# Side-chain choices in a minibinder for adenosylhomocysteinase

The target is adenosylhomocysteinase from Enterobacteriaceae.

Target sequence: MNNNINLEKEVAWASQNMPRTLRQVAALPDLSQVRLACCMHLDMKMIPLVQGILEKGAQVFLTTCNPTTVQDDVVSWLVARGAEASAWRDMSDADWHQSWEKAIAWGPTHLCEMGADITTLLHQRGEFGNIVAGLEATRFRRQPAGRYSPGLSDF

Starting binder: MFEGLTEEEKKEKLKKYREAEKKIALLAAAVFEDALSKEGVKIDIEIYTNDNGSYIEIKVYEVK

Computed backbone of the complex, before any changes:
Amino acid sequence: MNNNINLEKEVAWASQNMPRTLRQVAALPDLSQVRLACCMHLDMKMIPLVQGILEKGAQVFLTTCNPTTVQDDVVSWLVARGAEASAWRDMSDADWHQSWEKAIAWGPTHLCEMGADITTLLHQRGEFGNIVAGLEATRFRRQPAGRYSPGLSDF
Amino acid sequence: MFEGLTEEEKKEKLKKYREAEKKIALLAAAVFEDALSKEGVKIDIEIYTNDNGSYIEIKVYEVK
Repeated sequence: MNNNINLEKEVAWASQNMPRTLRQVAALPDLSQVRLACCMHLDMKMIPLVQGILEKGAQVFLTTCNPTTVQDDVVSWLVARGAEASAWRDMSDADWHQSWEKAIAWGPTHLCEMGADITTLLHQRGEFGNIVAGLEATRFRRQPAGRYSPGLSDF
Repeated sequence: MFEGLTEEEKKEKLKKYREAEKKIALLAAAVFEDALSKEGVKIDIEIYTNDNGSYIEIKVYEVK
């Protein structure tokens, strides 16, 4: 019955704990011509990003950069608000690879990825479709101080 | 994506796509910064943009 995260409380938490994100959401322009394929961790921190982009008129297709971090109730909540998705917790490698294919076939204009799974597939195939821009977060390397360089999965 | 557009319409549409790219990159960087900010940690984020898109480099340090 209440196995899912209470997302209204989690959305309120984001408002208290993601001030930089909410500032950038407020600065978003009209995005009505954008089709964004998003391949990132799909947890509660993605809600203000995706919700803000949807509210500005963009179409969004959700994939995951790591099936082990997906929160299924977050994905369901975003789909109910107009996102499309091919992502669920612990999806098989085959389903995960297929999710990249589905994102490409969906016809994005923009990619937003942690890592470069979809970008790499596009380069291997030589097919970029309607994509005009990609955003890629780079994995960390050990910093010059040699102390702390967490992987992007800590994100 | 530019099918059926005049040259002026193509230019304006590309300008909007590049604005969208930059704003989405700033938003994604803000999510990373908010998510990674913890006591004893500093975050330095740089955004690089080229003809193919935007690239976010995230550097994380312990505060000594």

Every structure and binding effect described here is computed, not measured.

## Step 1

Problem: Binder helix residue K23 rests against target P29, while L26 grazes target Q24. What do K23G and L26K do to the starting design, the first parent?

Solution: Predicted binding is about the same, so the parent stays. G23 and K26 only skim the target, and binder E19 loses contact with target P29, suggesting that this patch contributes little.

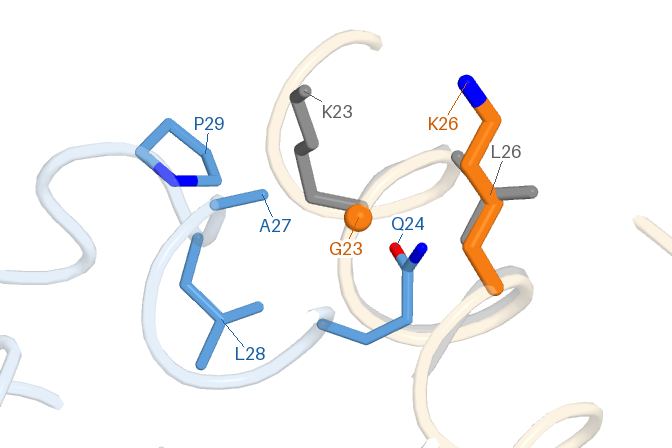
K23G and L26K near target Q24 and P29, with old side chains gray, new ones orange and target residues blue. In every panel, a dashed line is a polar contact in that particular model; the text follows the consensus of the predictions, so the two can differ.

## Step 2

Problem: Binder A25 and I56 touch target L135, with I56 also forming backbone hydrogen bonds to target E136 and T138. Binder V31 meets target M18, T21 and L49. How do A25V, V31I and I56Q fare?

Solution: The variant underperforms badly in silico and is dropped. It cannot be placed reliably. Crowding from the larger helix residues or a polar glutamine against leucine could be responsible.

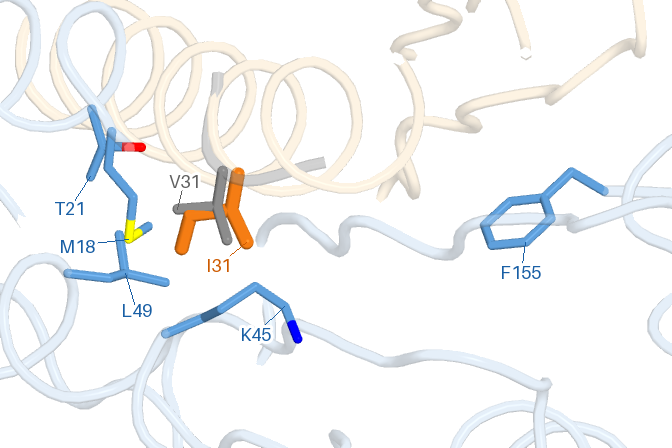
V31I near target M18, T21 and L49.

## Step 3

Problem: Binder M1 touches target N130, and binder L36 touches target F140. What follows from M1N and L36M?

Solution: The modelled interaction is essentially unchanged, and the parent remains. N1 just brushes target N130 and M36 has no lasting partner, so both original contacts appear dispensable.

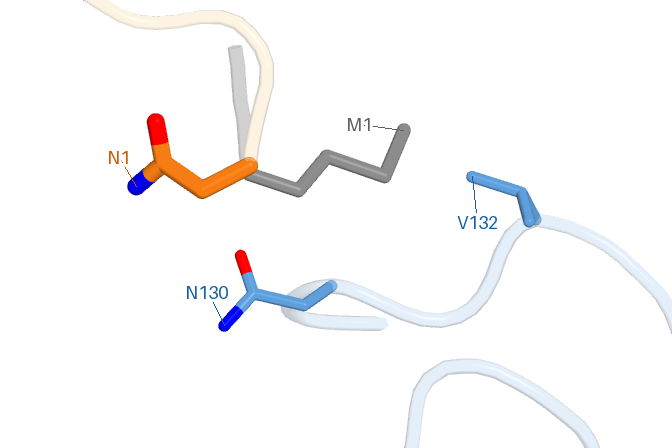
M1N near target N130 and V132.

## Step 4

Problem: In the binder helix, Y17 lies against target Q33, T109, H110 and V132, and K23 against target P29. What happens with Y17R and K23V?

Solution: Predicted binding is much weaker, and neither substitution is kept. No convincing complex emerges. Since position 23 tolerates glycine, losing the broad aromatic face of Y17 is the likelier cause.

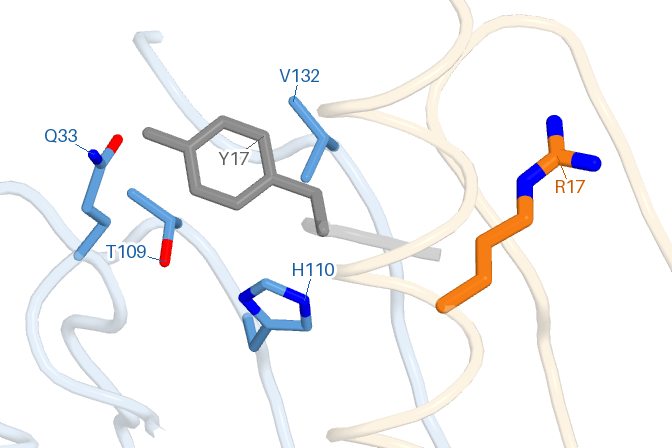
Y17R, overlaid on the parent's pose, near target Q33, T109, H110 and V132.

## Step 5

Problem: Binder A30 nestles against target R20 and Q24, E33 forms a salt bridge with that arginine, and I56 touches target L135. What is the effect of A30H, E33K and I56V?

Solution: The modelled interaction gets far weaker, so the parent stands. The binder's placement is uncertain. Histidine may crowd the target helix, lysine may repel target R20, and valine may cover less nonpolar surface.

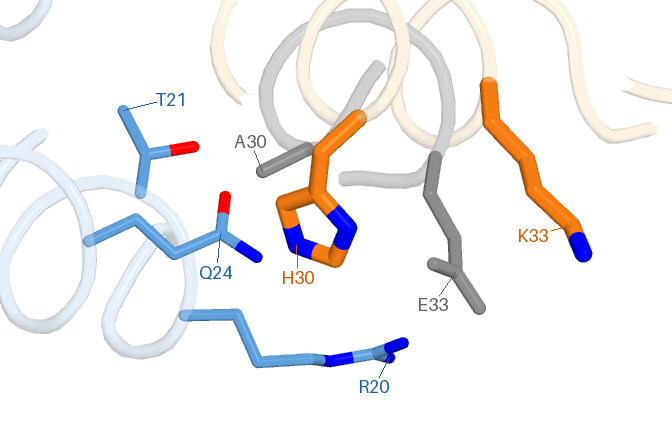
A30H and E33K near target R20, T21 and Q24.

## Step 6

Problem: Binder E21 contacts target A133, and loop residue N52 pairs its backbone with target G134. How do E21Q and N52E compare?

Solution: They perform about as well as the parent in silico and are not adopted. Both contacts persist, plausibly because neither depends on charge. New backbone bonds from binder V60 to target F140 and R142 bring no evident benefit.

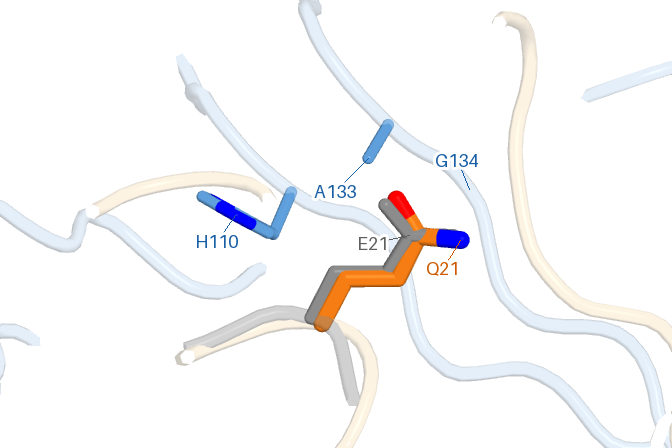
E21Q near target H110, A133 and G134.

## Step 7

Problem: Binder L27 sits among target T21, Q24, V25, L28, L49 and I53, while binder K59 grazes target F140 and Q143. What do L27Q and K59Y do?

Solution: Predicted binding is far weaker, and the pair is discarded. There is no dependable bound structure, but a polar amide in the largely hydrophobic pocket around binder position 27 is the main suspect.

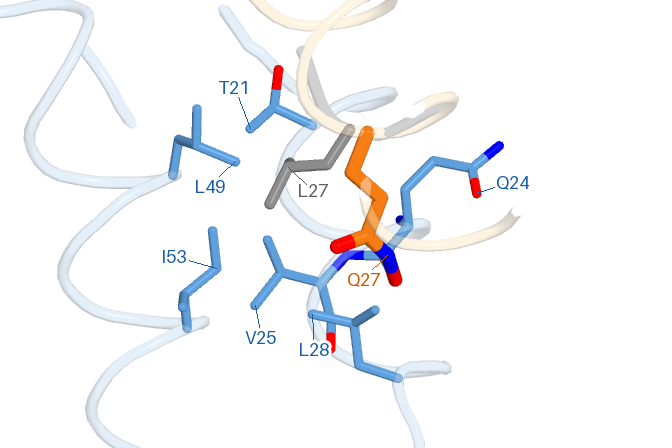
L27Q near target T21, V25, L28, L49 and I53.

## Step 8

Problem: The binder's terminal M1 leans on target N130. What does M1H do alone?

Solution: Little changes in predicted binding, and methionine stays. Histidine makes no consistent contact, again suggesting that this interaction is optional.

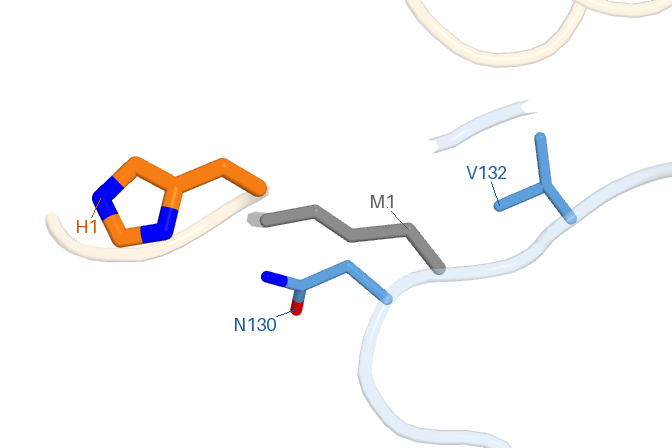
M1H near target N130 and V132.

## Step 9

Problem: Binder A25 and I56 both meet target L135, and binder Y61 touches target Q143. What comes of A25I, I56G and Y61R?

Solution: This combination underperforms in silico and is set aside. I25 still touches target L135. G56 loses that contact, its backbone now bonding to target G134 and E136, and R61 finds no regular partner. Lost packing and a more flexible strand may explain the decline.

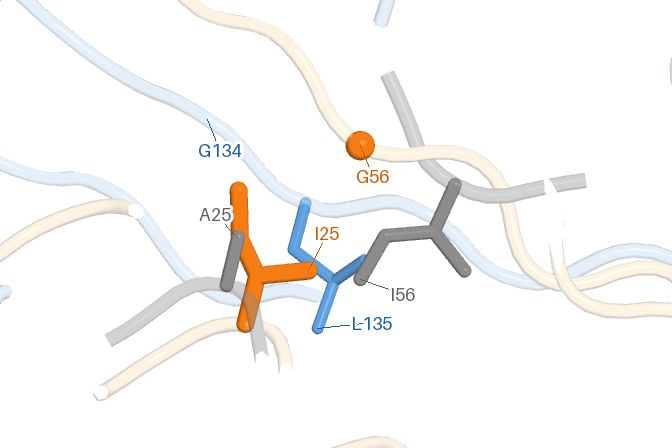
I56G and A25I near target G134 and L135, with the old binder overlaid on the new pose.

## Step 10

Problem: Binder L27 occupies the pocket by target V25 and L49, A30 adjoins target R20 and Q24, and N52 bonds to target G134. How do L27M, A30E and N52I fare?

Solution: The modelled interaction gets much weaker, leaving the parent in place. No clear binding arrangement appears. Although glutamate could attract target R20, position 30 may lack room for it, and methionine may fit the pocket less well. Neither effect is isolated from N52I.

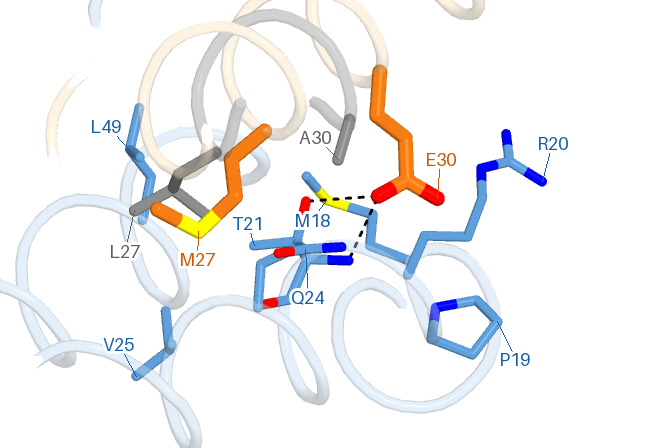
L27M and A30E near target R20, T21, Q24 and L49.

## Step 11

Problem: Binder helix residue A28 only just reaches target L49, C112 and L135. What does A28L do?

Solution: Predicted binding is stronger, and this variant becomes the parent. The leucine settles against target L49, probably filling hydrophobic space that alanine leaves empty. Elsewhere, binder V60 gains a backbone bond to target F140, while binder F32 loses contact with target M40.

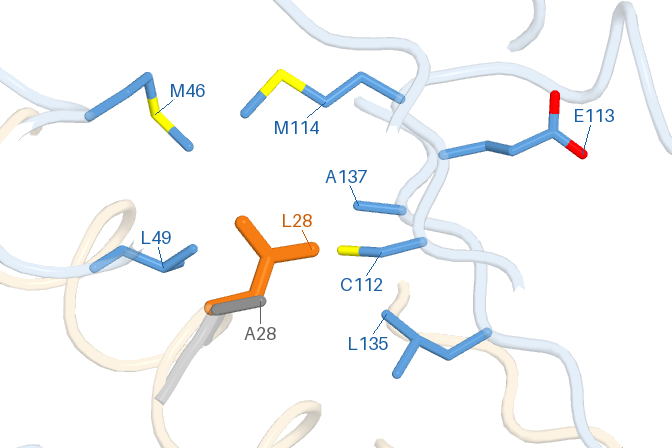
A28L near target L49, C112, M114 and L135.

## Step 12

Problem: In the parent's strands, T49 has no consistent target partner, S54 makes backbone bonds to target V132 and G134, and K59 lies against target F140. What follows from T49S, S54G and K59H?

Solution: The trio outperforms the parent in silico and is carried forward. S49 remains unengaged, G54 keeps the bond to target G134, and H59 still meets target F140. Binder E62 gains a hydrogen bond to target Y148, but the substituted residues' own contacts do not explain the improvement.

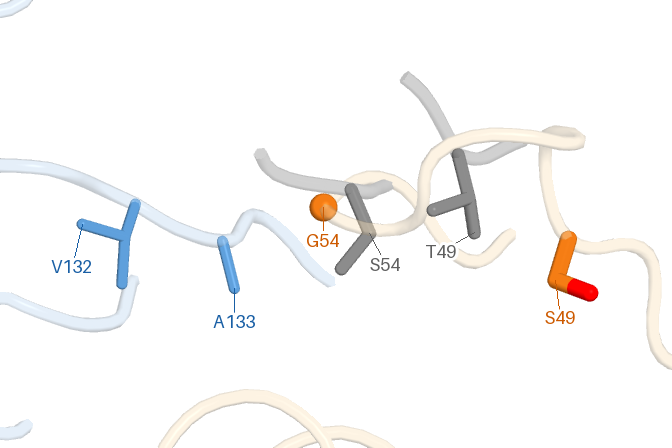
S54G and T49S, shown with target V132 and A133.

## Step 13

Problem: Binder I24 contacts target L36, I53 and L135, binder L27 fills the neighboring pocket, and binder V63 skims target Y148. What happens with I24V, L27S and V63A?

Solution: Predicted binding is much weaker, so all three are dropped. The variant has no reliable docking position. Shrinking two helix side chains, and making one polar, probably strips away central hydrophobic packing.

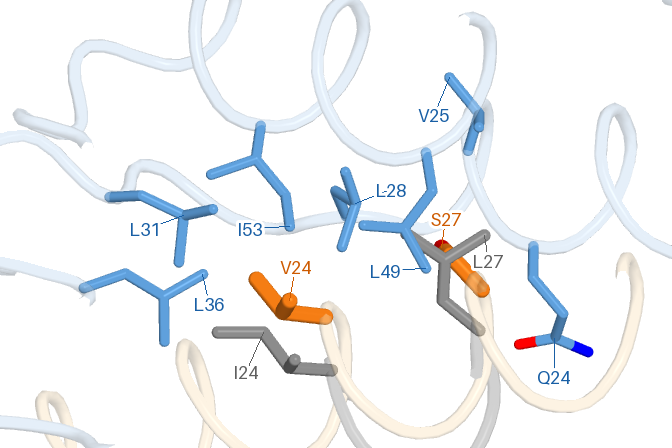
L27S and I24V, overlaid on the parent's pose, near target V25, L36, L49 and I53.

## Step 14

Problem: Binder H59 rests on target F140, while binder E62 makes backbone hydrogen bonds with target F140 and Y148. What do H59N and E62F do?

Solution: The modelled interaction gets weaker, and the parent is retained. N59 merely brushes target R139 and R141, while F62 lies against target Y148 and P150. Binder D44 and E46 gain salt bridges to target R147, but binder V60 loses its backbone bonds to target T138 and F140. The lost strand pairing seems to outweigh the additions.

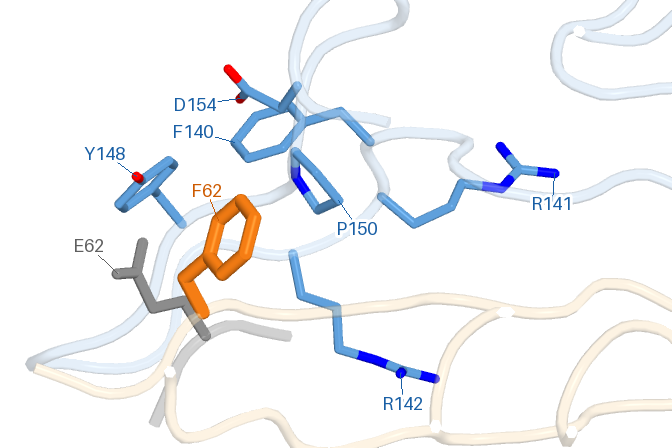
E62F near target F140, Y148 and P150.

## Step 15

Problem: Binder M1 touches target N130 and V132, and strand residue E57 sits close to target E136. How do M1P and E57L fare?

Solution: The modelled interaction gets stronger, and both substitutions join the parent. P1 touches target N130, L57 lies against target E136, and binder Y55 gains contact with target T119. Relief of repulsion between the glutamates is the likely reason, though proline may contribute.

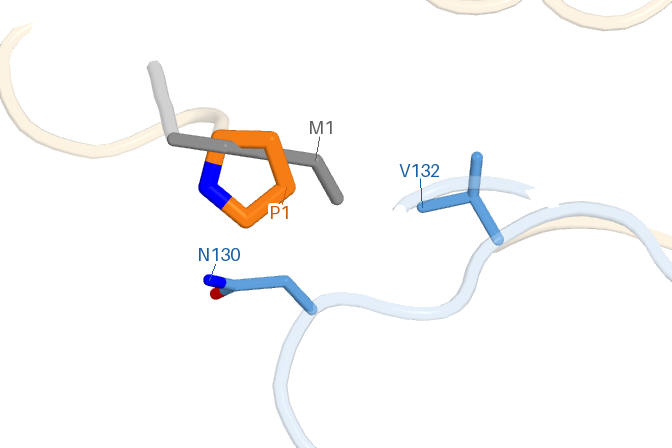
M1P near target N130 and V132.

## Step 16

Problem: Binder I24 is tucked against target L36, I53 and L135. What is the effect of I24E?

Solution: The variant underperforms severely in silico, so isoleucine stays. No trustworthy complex forms in the model, probably because burying a carboxylate among nonpolar side chains is costly.

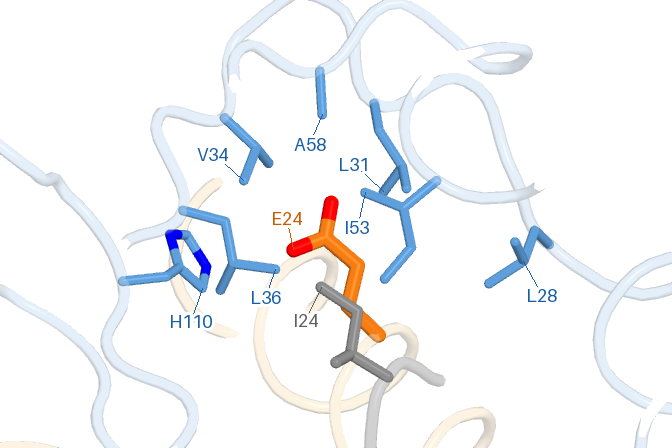
I24E, overlaid on the parent's pose, near target V34, L36 and I53.

## What the target wants

The best design comes from step 15 and carries M1P, A28L, T49S, S54G, E57L and K59H. Its predicted binding is far stronger than the starting binder's, and its interface is modelled with confidence.

Final binder: PFEGLTEEEKKEKLKKYREAEKKIALLLAAVFEDALSKEGVKIDIEIYSNDNGGYILIHVYEVK

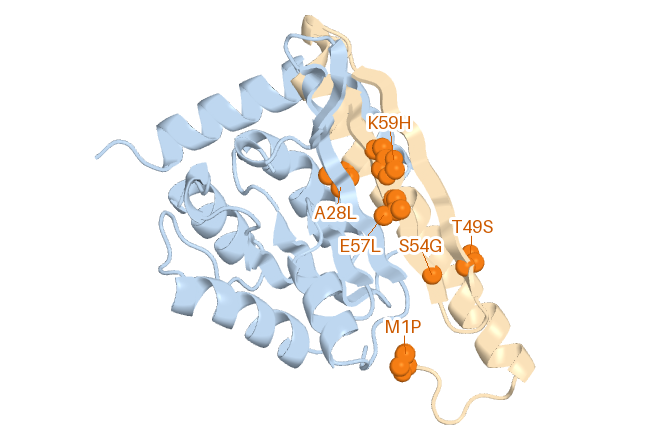
The final complex, with the target pale blue, the binder pale orange and side chains that differ from the start as orange spheres.

The predictions favor a binder helix presenting hydrophobic I24, L27 and L28 to the surface around target L49 and I53. Single substitutions support positions 24 and 28 most directly. Combined substitutions suggest also keeping aromatic Y17, small A30 and compact V31. Acidic binder D34, never varied, pairs with target R20.

Along the binder strand, they favor backbone pairing with target V132 through F140, isoleucine at position 56 against target L135, and apparently an uncharged residue at 57 beside target E136. Binder positions 1, 21, 23, 26, 36 and 52 each tolerate at least one replacement.

The changes to avoid, by these predictions, are charged or polar side chains at binder positions 24 and 27, probably extra bulk at 30, and new peripheral contacts gained at the expense of strand pairing.